# Designing a minibinder for a Sphingobacterium GNAT family acetyltransferase

Target acetyltransferase: MNTLNITYAEISEAELISEIGKKSYWETYPSILTAEQIDFMLNKNYTMEAIKTLMGSGQDFYVLYEDSVAMGFVAVQVKEQTILRIEKLYLLSAAKGKGYGKRLLDFAAQLGKSRDLLKLELNVNRSNPAYHFYLKQGFLVTETVDIPYYDYVLDDYVMQKALQH

Starting binder, 70 residues: MFPFEMSYEEALGAAEFFEAHGPEEFARAIEVLREALAKHRPGDIIEILLDEDDPEDERLLDAFADYFTG

This is the structural model for those sequences.
């Protein structure tokens, strides 16, 4: 019997978040990105200091635990006073395939509802098959964006789901 | 029916991942992916149709989502 808990991460837990993010990246992206690119992304965005800065600027982090073992996290931030934006959603390899991504997504939706927000929002790369999962979860494409990012372009959908009050 | 699309290369990577991480636990996901791969060629787009009312297919969708999320 597995006990799942999703809990708010305090600033003292920024190192845990950093370690999950780094591990998830190294487990997921070596077949897609060079080690140099991964190292650059991680040193820019997933250091303990970067995570603490985000926490201090209003990004809230929630860790999923399976039997007290951290398995992944979701990071959210209020946008334009009405939208809960999912900034990050990561699972360690050991957690994948168990439906924990849906658990984190549903948690974020409930957070948005409890905060009386109108929409849940995320970006997904237009080529990422996860797009189909988000459609099934009730998200719709609201914008197609091309974001310059160093030597390449992030070609994303912005997707939003209405939160029912 | 609900479509879930991925490239041949993405399906291969997913099948290999599930085989390495839990061949018995993920037997259905592996079966669906390997059956699709057998009908396609490298470079193809694979469409997997999932029944939104079938709990087995809901679990399959969730497993694929976990793999492609991050």
């Amino acid at each position: 019997m597995n006990t799942l808990n999703i809990t708010y991460a305090e600033i003292s837990e920024a190192e845990l978040i950093s370690e999950i993010g780094k591990k998830s990246y190294w487990e997921t992206y070596p077949s897609i990105l060079t080690a140099e690119q991964i190292d650059f992304m991680l040193n820019k965005n997933y250091t303990m200091e970067a995570i603490k800065t985000l926490m201090g600027s209003g990004q809230d982090f929630y860790v999923l635990y399976e039997d007290s073992v951290a398995m992944g996290f979701v990071a959210v931030q209020v946008k334009e006073q009405t939208i809960l934006r999912i900034e990050k959603l990561y699972l360690l390899s050991a957690a994948k395939g168990k439906g924990y991504g849906k658990r984190l997504l549903d948690f974020a939706a409930q957070l948005g509802k409890s905060r009386d927000l109108l929409k849940l929002e995320l970006n997904v790369n237009r080529s990422n098959p996860a797009y189909h999962f988000y459609l099934k979860q009730g998200f719709l494409v609201t914008e197609t964006v091309d974001i310059p990012y160093y030597d390449y372009v992030l070609d994303d959908y912005v997707m939003q789901k209405a939160l029912q009050h | 029916m609900f479509p879930f699309e991925m490239s041949y290369e993405e399906a291969l990577g997913a099948a290999e991942f599930f085989e390495a991480h839990g061949p018995e636990e993920f037997a259905r996901a592996i079966e669906v992916l390997r059956e699709a791969l057998a009908k396609h060629r490298p470079g193809d787009i694979i469409e997997i149709l999932l029944d939104e009312d079938d709990p087995e297919d809901e679990r399959l969708l969730d497993a694929f989502a976990d793999y492609f999320t991050g």

The site on the target includes strand residues Leu89 to Leu91, a loop from Lys96 to Gly99 that leads into a helix at Tyr100, and a helical surface bearing Pro129, Ala130, His132, Phe133 and Lys136. The binder faces it with its first strand, its three helices and its tail.

Every structure here, and every gain, loss or tie, is a computed estimate and not a measurement. Each variant is built on the best design so far and compared with it, and replacements are always in the binder.

## 1. Phe68Ile

Phe68, in the binder's third helix, rests against the target's Pro129 and Ala130, and its backbone hydrogen-bonds to Asn128. Is Phe68Ile likely to harm binding?

Yes, the predicted harm is large, and no reliable bound arrangement emerges. Isoleucine is hydrophobic too, but it probably cannot reproduce the broad face that an aromatic ring offers a proline. Phe68 stays.

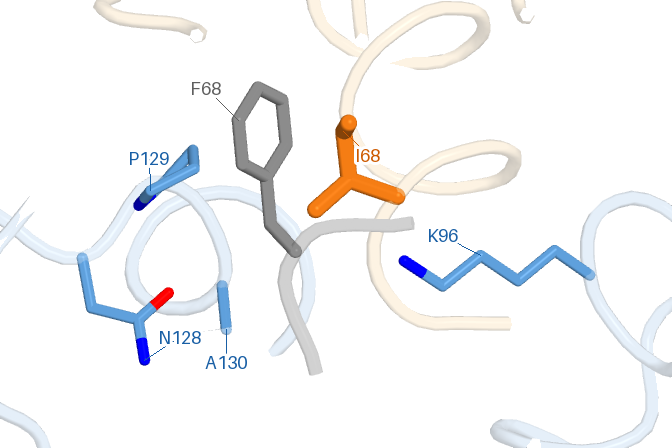
Phe68Ile beside the target's Asn128, Pro129 and Ala130, with the old side chain gray, the new one orange and target residues blue, as in all the close-ups. Here and below, any dashes link polar atoms that lie close in one sampled model; the discussion ignores those that don't recur across predictions.

## 2. Glu5Lys and Glu10Lys

Glu5, in the binder's first strand, lies against the target's His132 and hydrogen-bonds to it through the backbone. Glu10, in the first helix, touches the target's Pro129. What do Glu5Lys and Glu10Lys together mean for complex formation?

It is predicted to be strongly disfavoured, with no dependable placement of the binder. Reversing both charges may suit a site bordered by lysines poorly, though neither replacement can be blamed individually. Both glutamates remain.

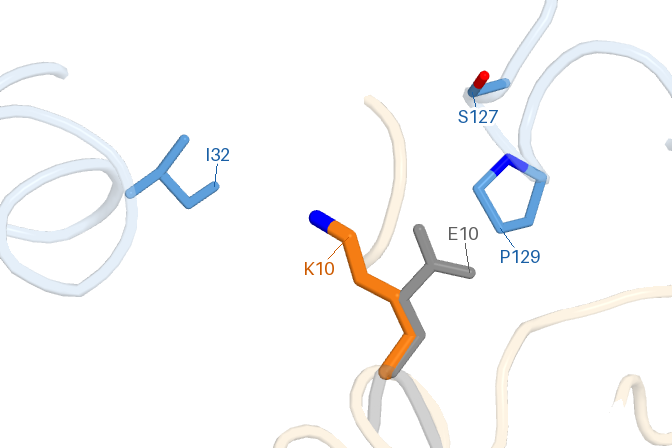
Glu10Lys near the target's Ser127 and Pro129, with the variant laid onto the earlier design's pose.

## 3. Phe18Trp and Phe26Asp

Phe18, in the binder's first helix, only grazes the target's Gly97, while Phe26, in the second, sits against it. Do Phe18Trp and Phe26Asp cost anything in binding?

Yes, much of the predicted binding is lost, and the binder's position becomes uncertain. Aspartate puts a charge where a ring covered the target's loop, and tryptophan needs extra room. Either could be responsible, and neither is kept.

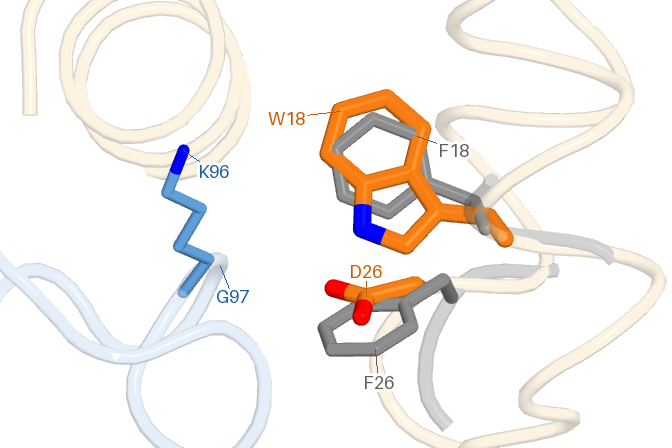
Phe26Asp and Phe18Trp by the target's Lys96 and Gly97, with the variant superimposed on the earlier pose.

## 4. Phe68Lys

The binder's Phe68 covers the target's Pro129 and Ala130, next to its backbone bond with Asn128. How would Phe68Lys change engagement with the target?

Modelled engagement weakens sharply, leaving no trustworthy complex to inspect. A flexible, charged chain is probably a poor cover for this small nonpolar patch. The starting design still leads.

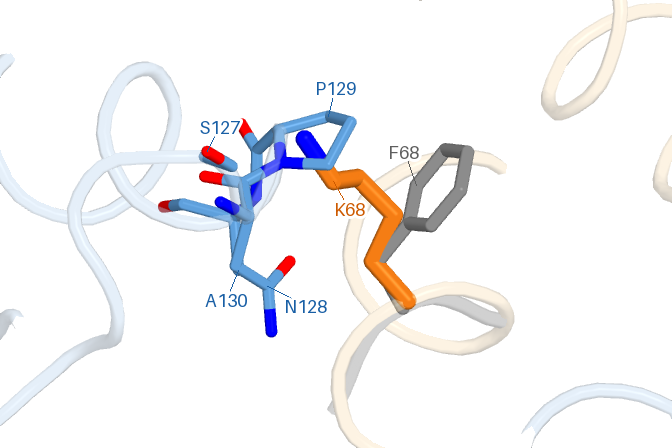
Phe68Lys overlaid on the earlier pose, near the target's Ser127, Asn128, Pro129 and Ala130.

## 5. Ala65Glu

Ala65, in the binder's third helix, sets its methyl group against the target's Phe133. What happens to binding when the binder carries Ala65Glu?

It probably deteriorates a great deal, and the binder finds no convincing seat. Alanine lets a helix approach an aromatic ring closely, whereas glutamate likely brings too much length and a charge that is costly to bury. Ala65 is retained.

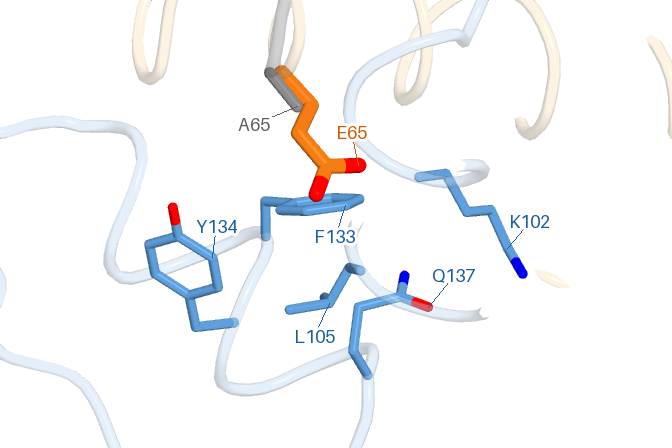
Ala65Glu among the target's Lys102, Phe133, Tyr134 and Gln137, shown on the earlier pose.

## 6. Phe68Val

The binder's Phe68 meets the target at Asn128, Pro129 and Ala130. So if I introduce Phe68Val, does binding go down?

Yes, it is predicted to drop steeply, with no well-defined complex. Valine is short and branches next to the backbone, so it likely leaves the proline uncovered and suits the helix less well. As with isoleucine, being hydrophobic seems insufficient, and Phe68 remains.

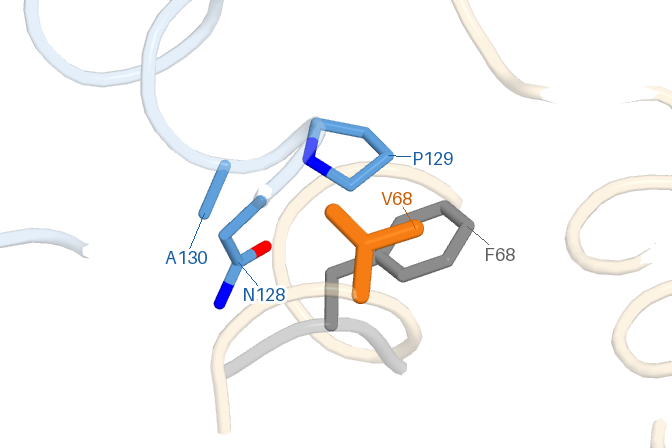
Phe68Val placed on the earlier pose, beside the target's Asn128, Pro129 and Ala130.

## 7. Phe68Met and Thr69Ile

Just after Phe68, which lies on the target's Pro129 and Ala130, the binder's tail brings Thr69 against the target's Leu89. Are Phe68Met and Thr69Ile likely to be harmful?

Yes, the pair is predicted to be very harmful, and its binding mode is unresolved. Losing the ring is the natural suspect, given the earlier variants at position 68, but this one cannot separate the two effects. Neither replacement is carried forward.

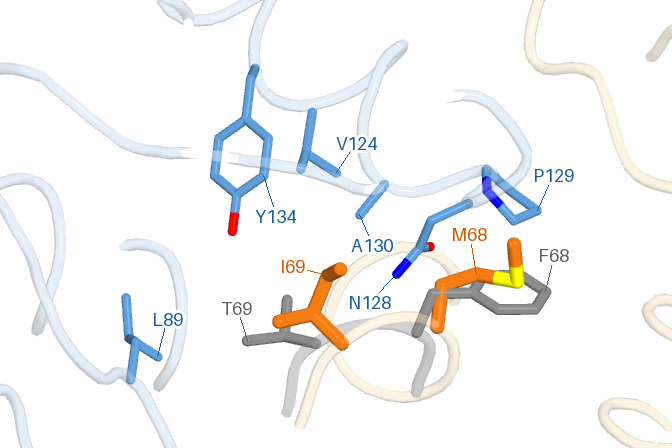
Thr69Ile and Phe68Met near the target's Leu89, Pro129, Ala130 and Tyr134, overlaid on the earlier pose.

## 8. Phe17Asn

Phe17, in the binder's first helix, leans on the target's Ser93 and Lys96. What is the outlook for complex formation with Phe17Asn?

It is predicted to be heavily disfavoured, and no credible docking results. A ring can lie along the hydrocarbon stem of a lysine, and small, polar asparagine probably gives up that support. Phe17 stays.

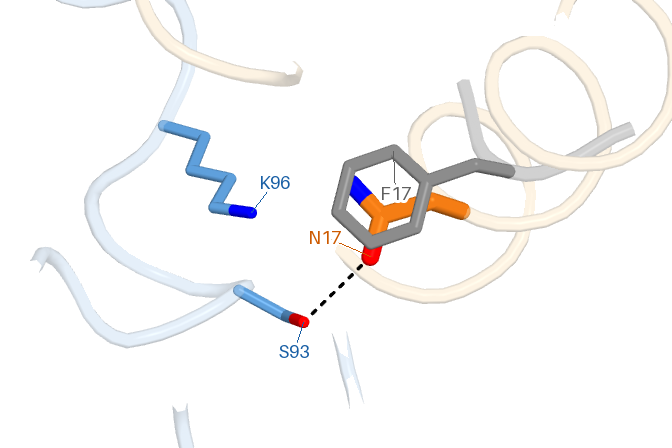
Phe17Asn beside the target's Ser93 and Lys96.

## 9. His21Met and Phe68Trp

His21, in the binder's first helix, brushes the target's Ser93, and Phe68 covers its Pro129 and Ala130. Do His21Met and Phe68Trp cost anything in binding?

No, predicted binding holds about level. Trp68 keeps the backbone bond to the target's Asn128 and the contact with Pro129 and Ala130. Met21 reaches the target's Ala94, while the binder's Thr69 leaves Leu89. A large, mostly nonpolar ring appears acceptable at position 68, although the two replacements could offset each other. With no clear gain, the starting design stands.

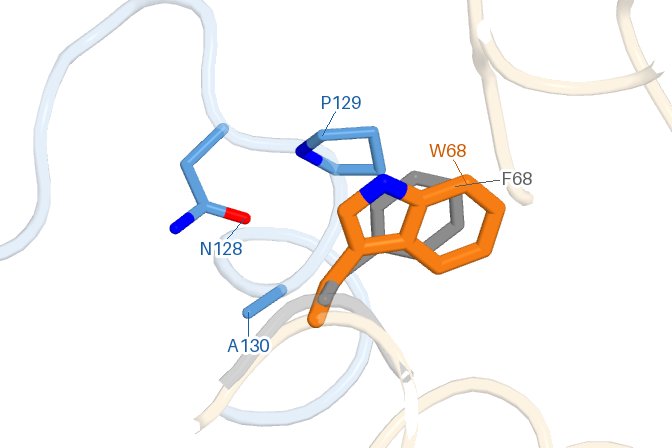
Phe68Trp against the target's Asn128, Pro129 and Ala130.

## 10. Gly70Asn

Gly70 ends the binder's tail and makes only glancing contact with the target's Tyr29, Leu89 and Tyr90. How would Gly70Asn change engagement?

It strengthens the predicted engagement. Asn70 hydrogen-bonds to the target's Ser24 and Thr28 and lies against Tyr90. An amide can both donate and accept hydrogen bonds, so it plausibly makes use of hydroxyl groups that glycine could not reach. This variant becomes the best design so far.

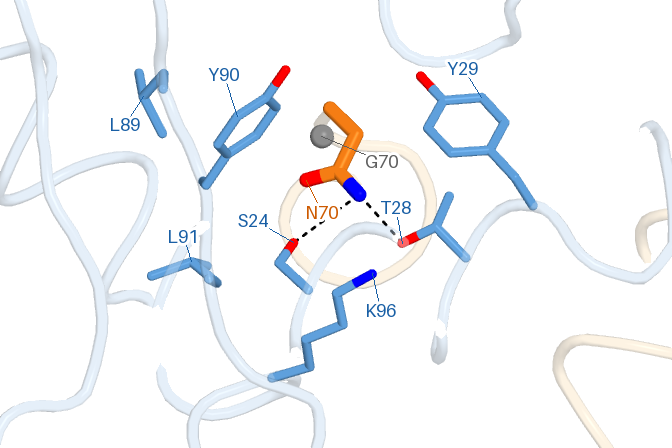
Gly70Asn among the target's Ser24, Thr28, Tyr29, Leu89 and Tyr90.

## 11. Pro3Trp

In the best design so far, Pro3 of the binder's first strand has only a faint contact with the target's His132. What happens to binding with Pro3Trp?

It probably becomes much worse. Trp3 makes a backbone hydrogen bond to the target's His132, so the contacts do not explain the loss. Proline's rigidity may help hold the start of the binder in shape, and Pro3 is kept.

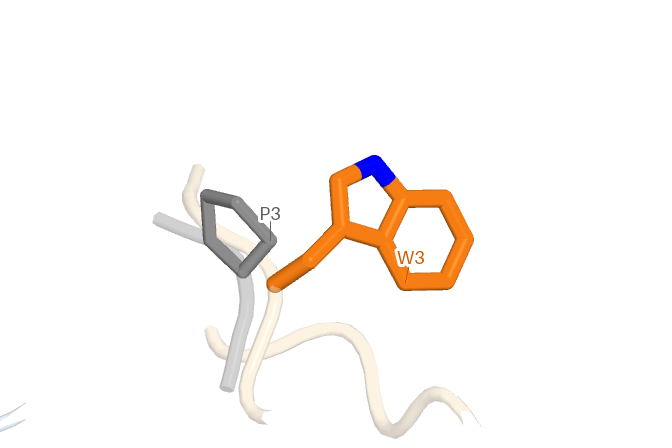
Pro3Trp, with no target residue close enough to be drawn.

## 12. Ala65Lys

The binder's Ala65 sits close against the target's Phe133. If I introduce Ala65Lys, does binding go down?

Yes, the computed drop is large, and the binder has no reliable placement. Long side chains of either charge now fare badly here, which suggests limited room or a dislike of buried charge, whatever its sign. Alanine stays.

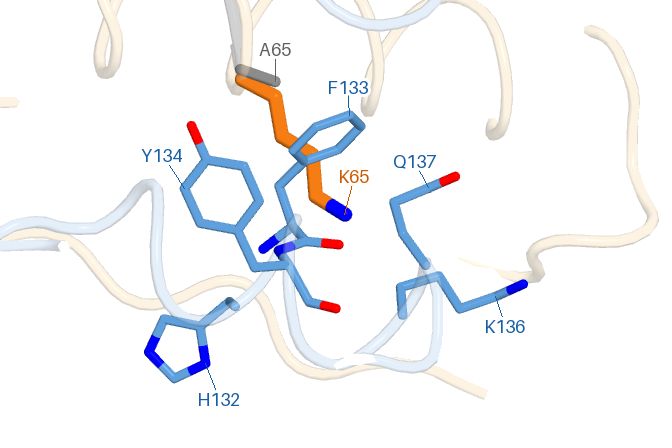
Ala65Lys near the target's His132, Phe133, Lys136 and Gln137, laid onto the earlier pose.

## 13. Glu5Ala and Phe68Tyr

The binder's Glu5 rests on the target's His132, while Phe68 meets Asn128, Pro129 and Ala130. Are Glu5Ala and Phe68Tyr likely to harm binding?

Yes, severely in the prediction, which yields no settled complex. Alanine may cover too little of the histidine, or tyrosine's hydroxyl may land where it has no partner. Because both change at once, tyrosine itself cannot be ruled out at position 68. Both replacements are dropped.

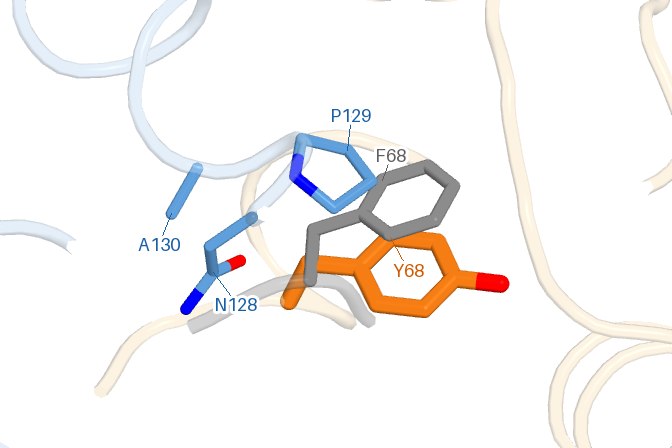
Phe68Tyr beside the target's Asn128, Pro129 and Ala130.

## 14. Phe2Leu

Phe2, in the binder's first strand, lies against the target's His132 and Lys136. What does Phe2Leu mean for complex formation?

It is predicted to be strongly disfavoured. Leu2 still meets the target's Lys136 but no longer His132, and the binder's distant Asn70 loses its bond to Thr28. The ring probably spans the histidine and lysine in a way that the smaller leucine cannot, so Phe2 remains.

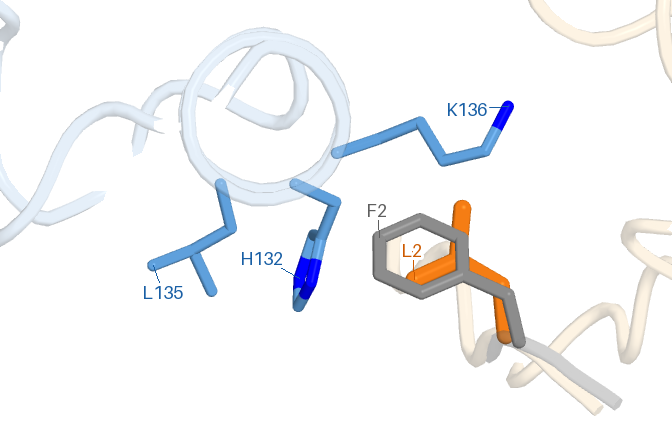
Phe2Leu near the target's His132, Leu135 and Lys136.

## 15. Asp62Gln

Asp62, in the binder's third helix, touches the target's Lys102. Does Asp62Gln cost anything in binding?

No, binding is expected to stay about the same. Gln62 keeps the contact with the target's Lys102 and adds Gly99, while the binder's Asn70 loses its bond to Thr28. A negative charge seems dispensable here, despite the neighbouring lysine. The best design so far keeps Asp62.

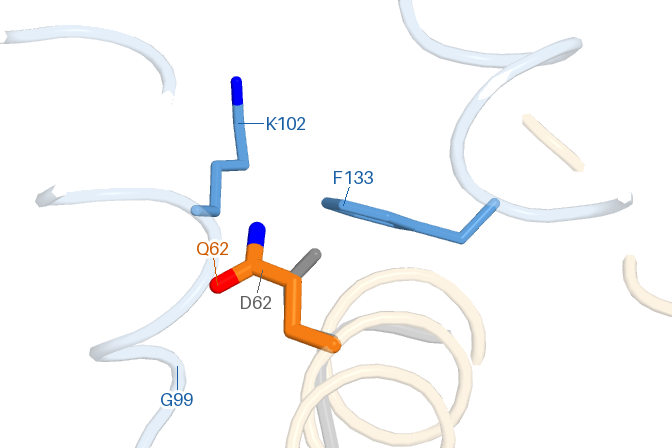
Asp62Gln beside the target's Gly99, Lys102 and Phe133.

## 16. Ile45Arg and Thr69Ile

Ile45, in the binder's second strand, has no lasting contact with the target, and Thr69 in the tail touches the target's Leu89. How would Ile45Arg and Thr69Ile change engagement?

They strengthen it in the model. Ile69 keeps the target's Leu89 and also reaches Phe133 and Tyr134, while Arg45 makes no consistent contact. The gain comes even though the binder's Tyr67 loses its backbone bond to the target's Lys96, and Asn70 its bonds to Ser24 and Thr28.

Exchanging threonine's hydroxyl for hydrocarbon plausibly fills this hydrophobic pocket better, but an indirect contribution from Arg45 cannot be excluded. The result also suggests that methionine was the problem in variant 7. Both replacements join Asn70 in the best design so far.

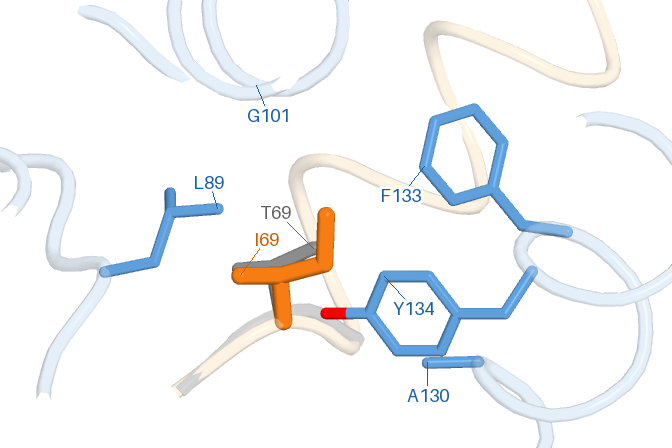
Thr69Ile among the target's Leu89, Ala130, Phe133 and Tyr134.

## 17. Asp66Glu

Asp66, in the binder's third helix, nestles against the target's Leu91, Lys96, Gly97 and Gly99, and hydrogen-bonds to the backbone from Gly97 through Gly101. What happens to binding with Asp66Glu?

It probably deteriorates sharply. Glu66 keeps most of those bonds but loses the one to the target's Lys98, along with its contact with Leu91 and Lys96. The binder's Tyr67 regains its bond to Lys96 and Asn70 meets Tyr90, but Phe2, Glu5 and Met6 lose contact with the target's Lys136, His132 and Pro129, respectively.

Backbone NH groups at the start of a helix make a good cradle for a carboxylate. The extra methylene likely spoils the spacing and disturbs the first strand's fit, so Asp66 stays.

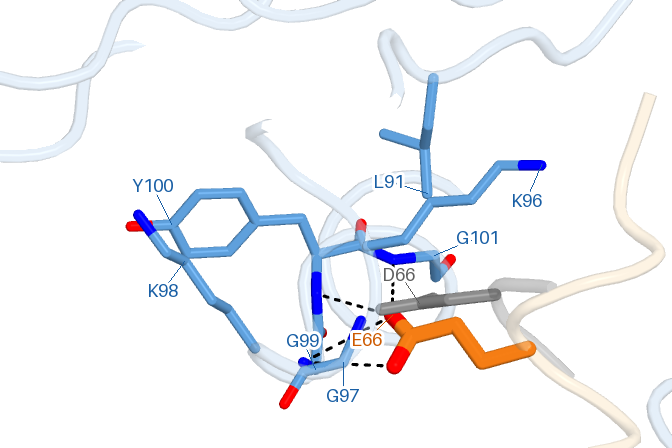
Asp66Glu beside the target's Leu91 and the stretch from Lys96 to Gly101.

## 18. Glu5Asn and Phe18His

The binder's Glu5 touches the target's His132 and bonds to it through the backbone, while Phe18 skims the target's Gly97. If I introduce Glu5Asn and Phe18His, does binding go down?

Yes, predicted binding falls a long way, and the binder shifts on the site. Asn5 has no steady partner, while His18 hydrogen-bonds to the backbone of the target's Gly97 and touches Lys98. The binder's Phe4 leaves the target's Pro129 and His132, and Phe2 moves from Lys136 to Pro129. Its Glu10 gains a bond to the target's Ser93, and Phe17 meets Lys98.

These new contacts apparently cannot make up for the first strand's lost hold. Either replacement could drive the shift, and neither is kept.

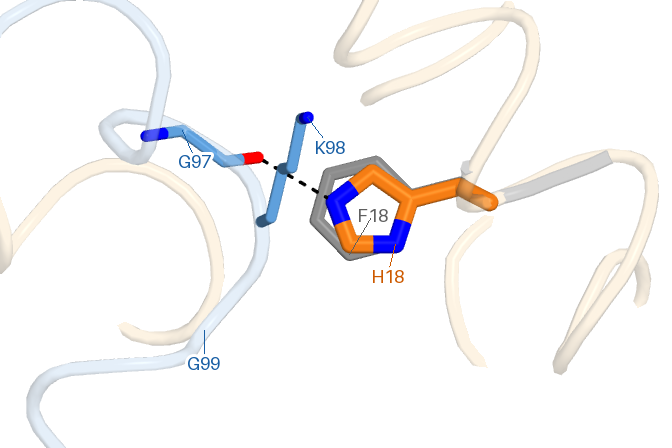
Phe18His by the target's Gly97, Lys98 and Gly99, with the old binder laid onto the new pose.

## 19. Leu61Glu and Asp66Gln

In the binder's third helix, Leu61 lies against the target's Phe133 and Lys136, and Asp66 bonds to the backbone from Gly97 through Gly101. Are Leu61Glu and Asp66Gln likely to be harmful?

Yes, the predicted damage is large, with no dependable bound structure. Glutamate puts a charge next to the target's Phe133, while glutamine is both longer than aspartate and uncharged. Either could account for the loss, and both are discarded.

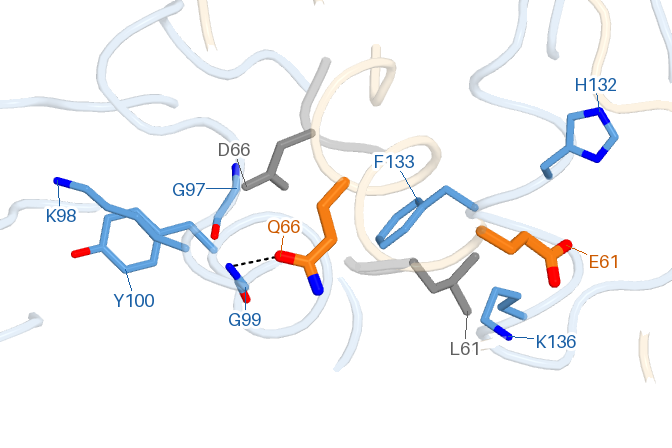
Asp66Gln and Leu61Glu near the target's Gly97 to Tyr100, Phe133 and Lys136.

## What does this target want from a binder?

The best design overall is variant 16, carrying Ile45Arg, Thr69Ile and Gly70Asn. It is predicted to bind far better than the starting design, with a confidently modelled interface.

Its sequence is: MFPFEMSYEEALGAAEFFEAHGPEEFARAIEVLREALAKHRPGDRIEILLDEDDPEDERLLDAFADYFIN

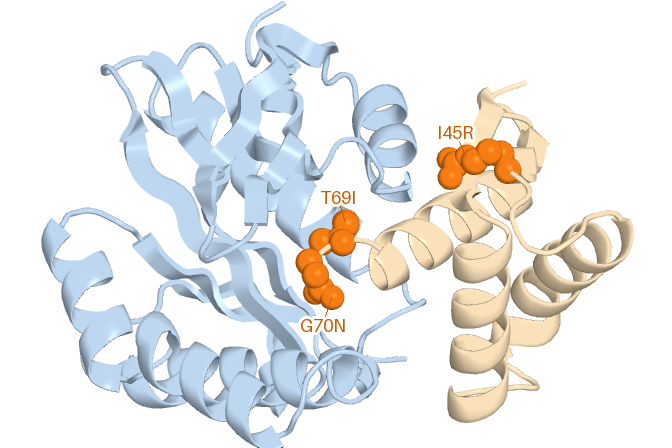
The whole final complex, with the target pale blue, the binder pale orange and the side chains that differ from the start as orange spheres.

The predictions favour an interface centred on the binder's third helix. Position 66 suits aspartate, whose short carboxylate fits the target's backbone from Gly97 to Gly101. Position 65 suits a small, uncharged residue against the target's Phe133, with Leu61 nearby. Position 68 favours a large hydrophobic ring over the target's Pro129 and Ala130: phenylalanine, or possibly tryptophan, seen only alongside Met21. Position 62 accepts aspartate or glutamine.

In the tail, the predictions favour isoleucine at 69 against the target's Leu89, Phe133 and Tyr134, though its gain is seen only together with Arg45. Asparagine at 70 improves on glycine, but its hydrogen bonds are absent from the final model, so they are a doubtful feature to design around.

The binder's first strand supplies a second hold on the target's Pro129, His132 and Lys136, and here the predictions favour keeping Phe2 and Pro3. Phe17 likewise appears important against the target's Ser93 and Lys96. Glu5, Glu10, Phe18, Phe26 and Leu61 are prudent to keep, although each is replaced only as part of a pair.

The predictions argue against long, charged side chains at 65, a longer side chain at 66, and giving up the rings at 2, 17 or 68. They also argue against gaining a local hydrogen bond at the expense of the first strand's hold on the target.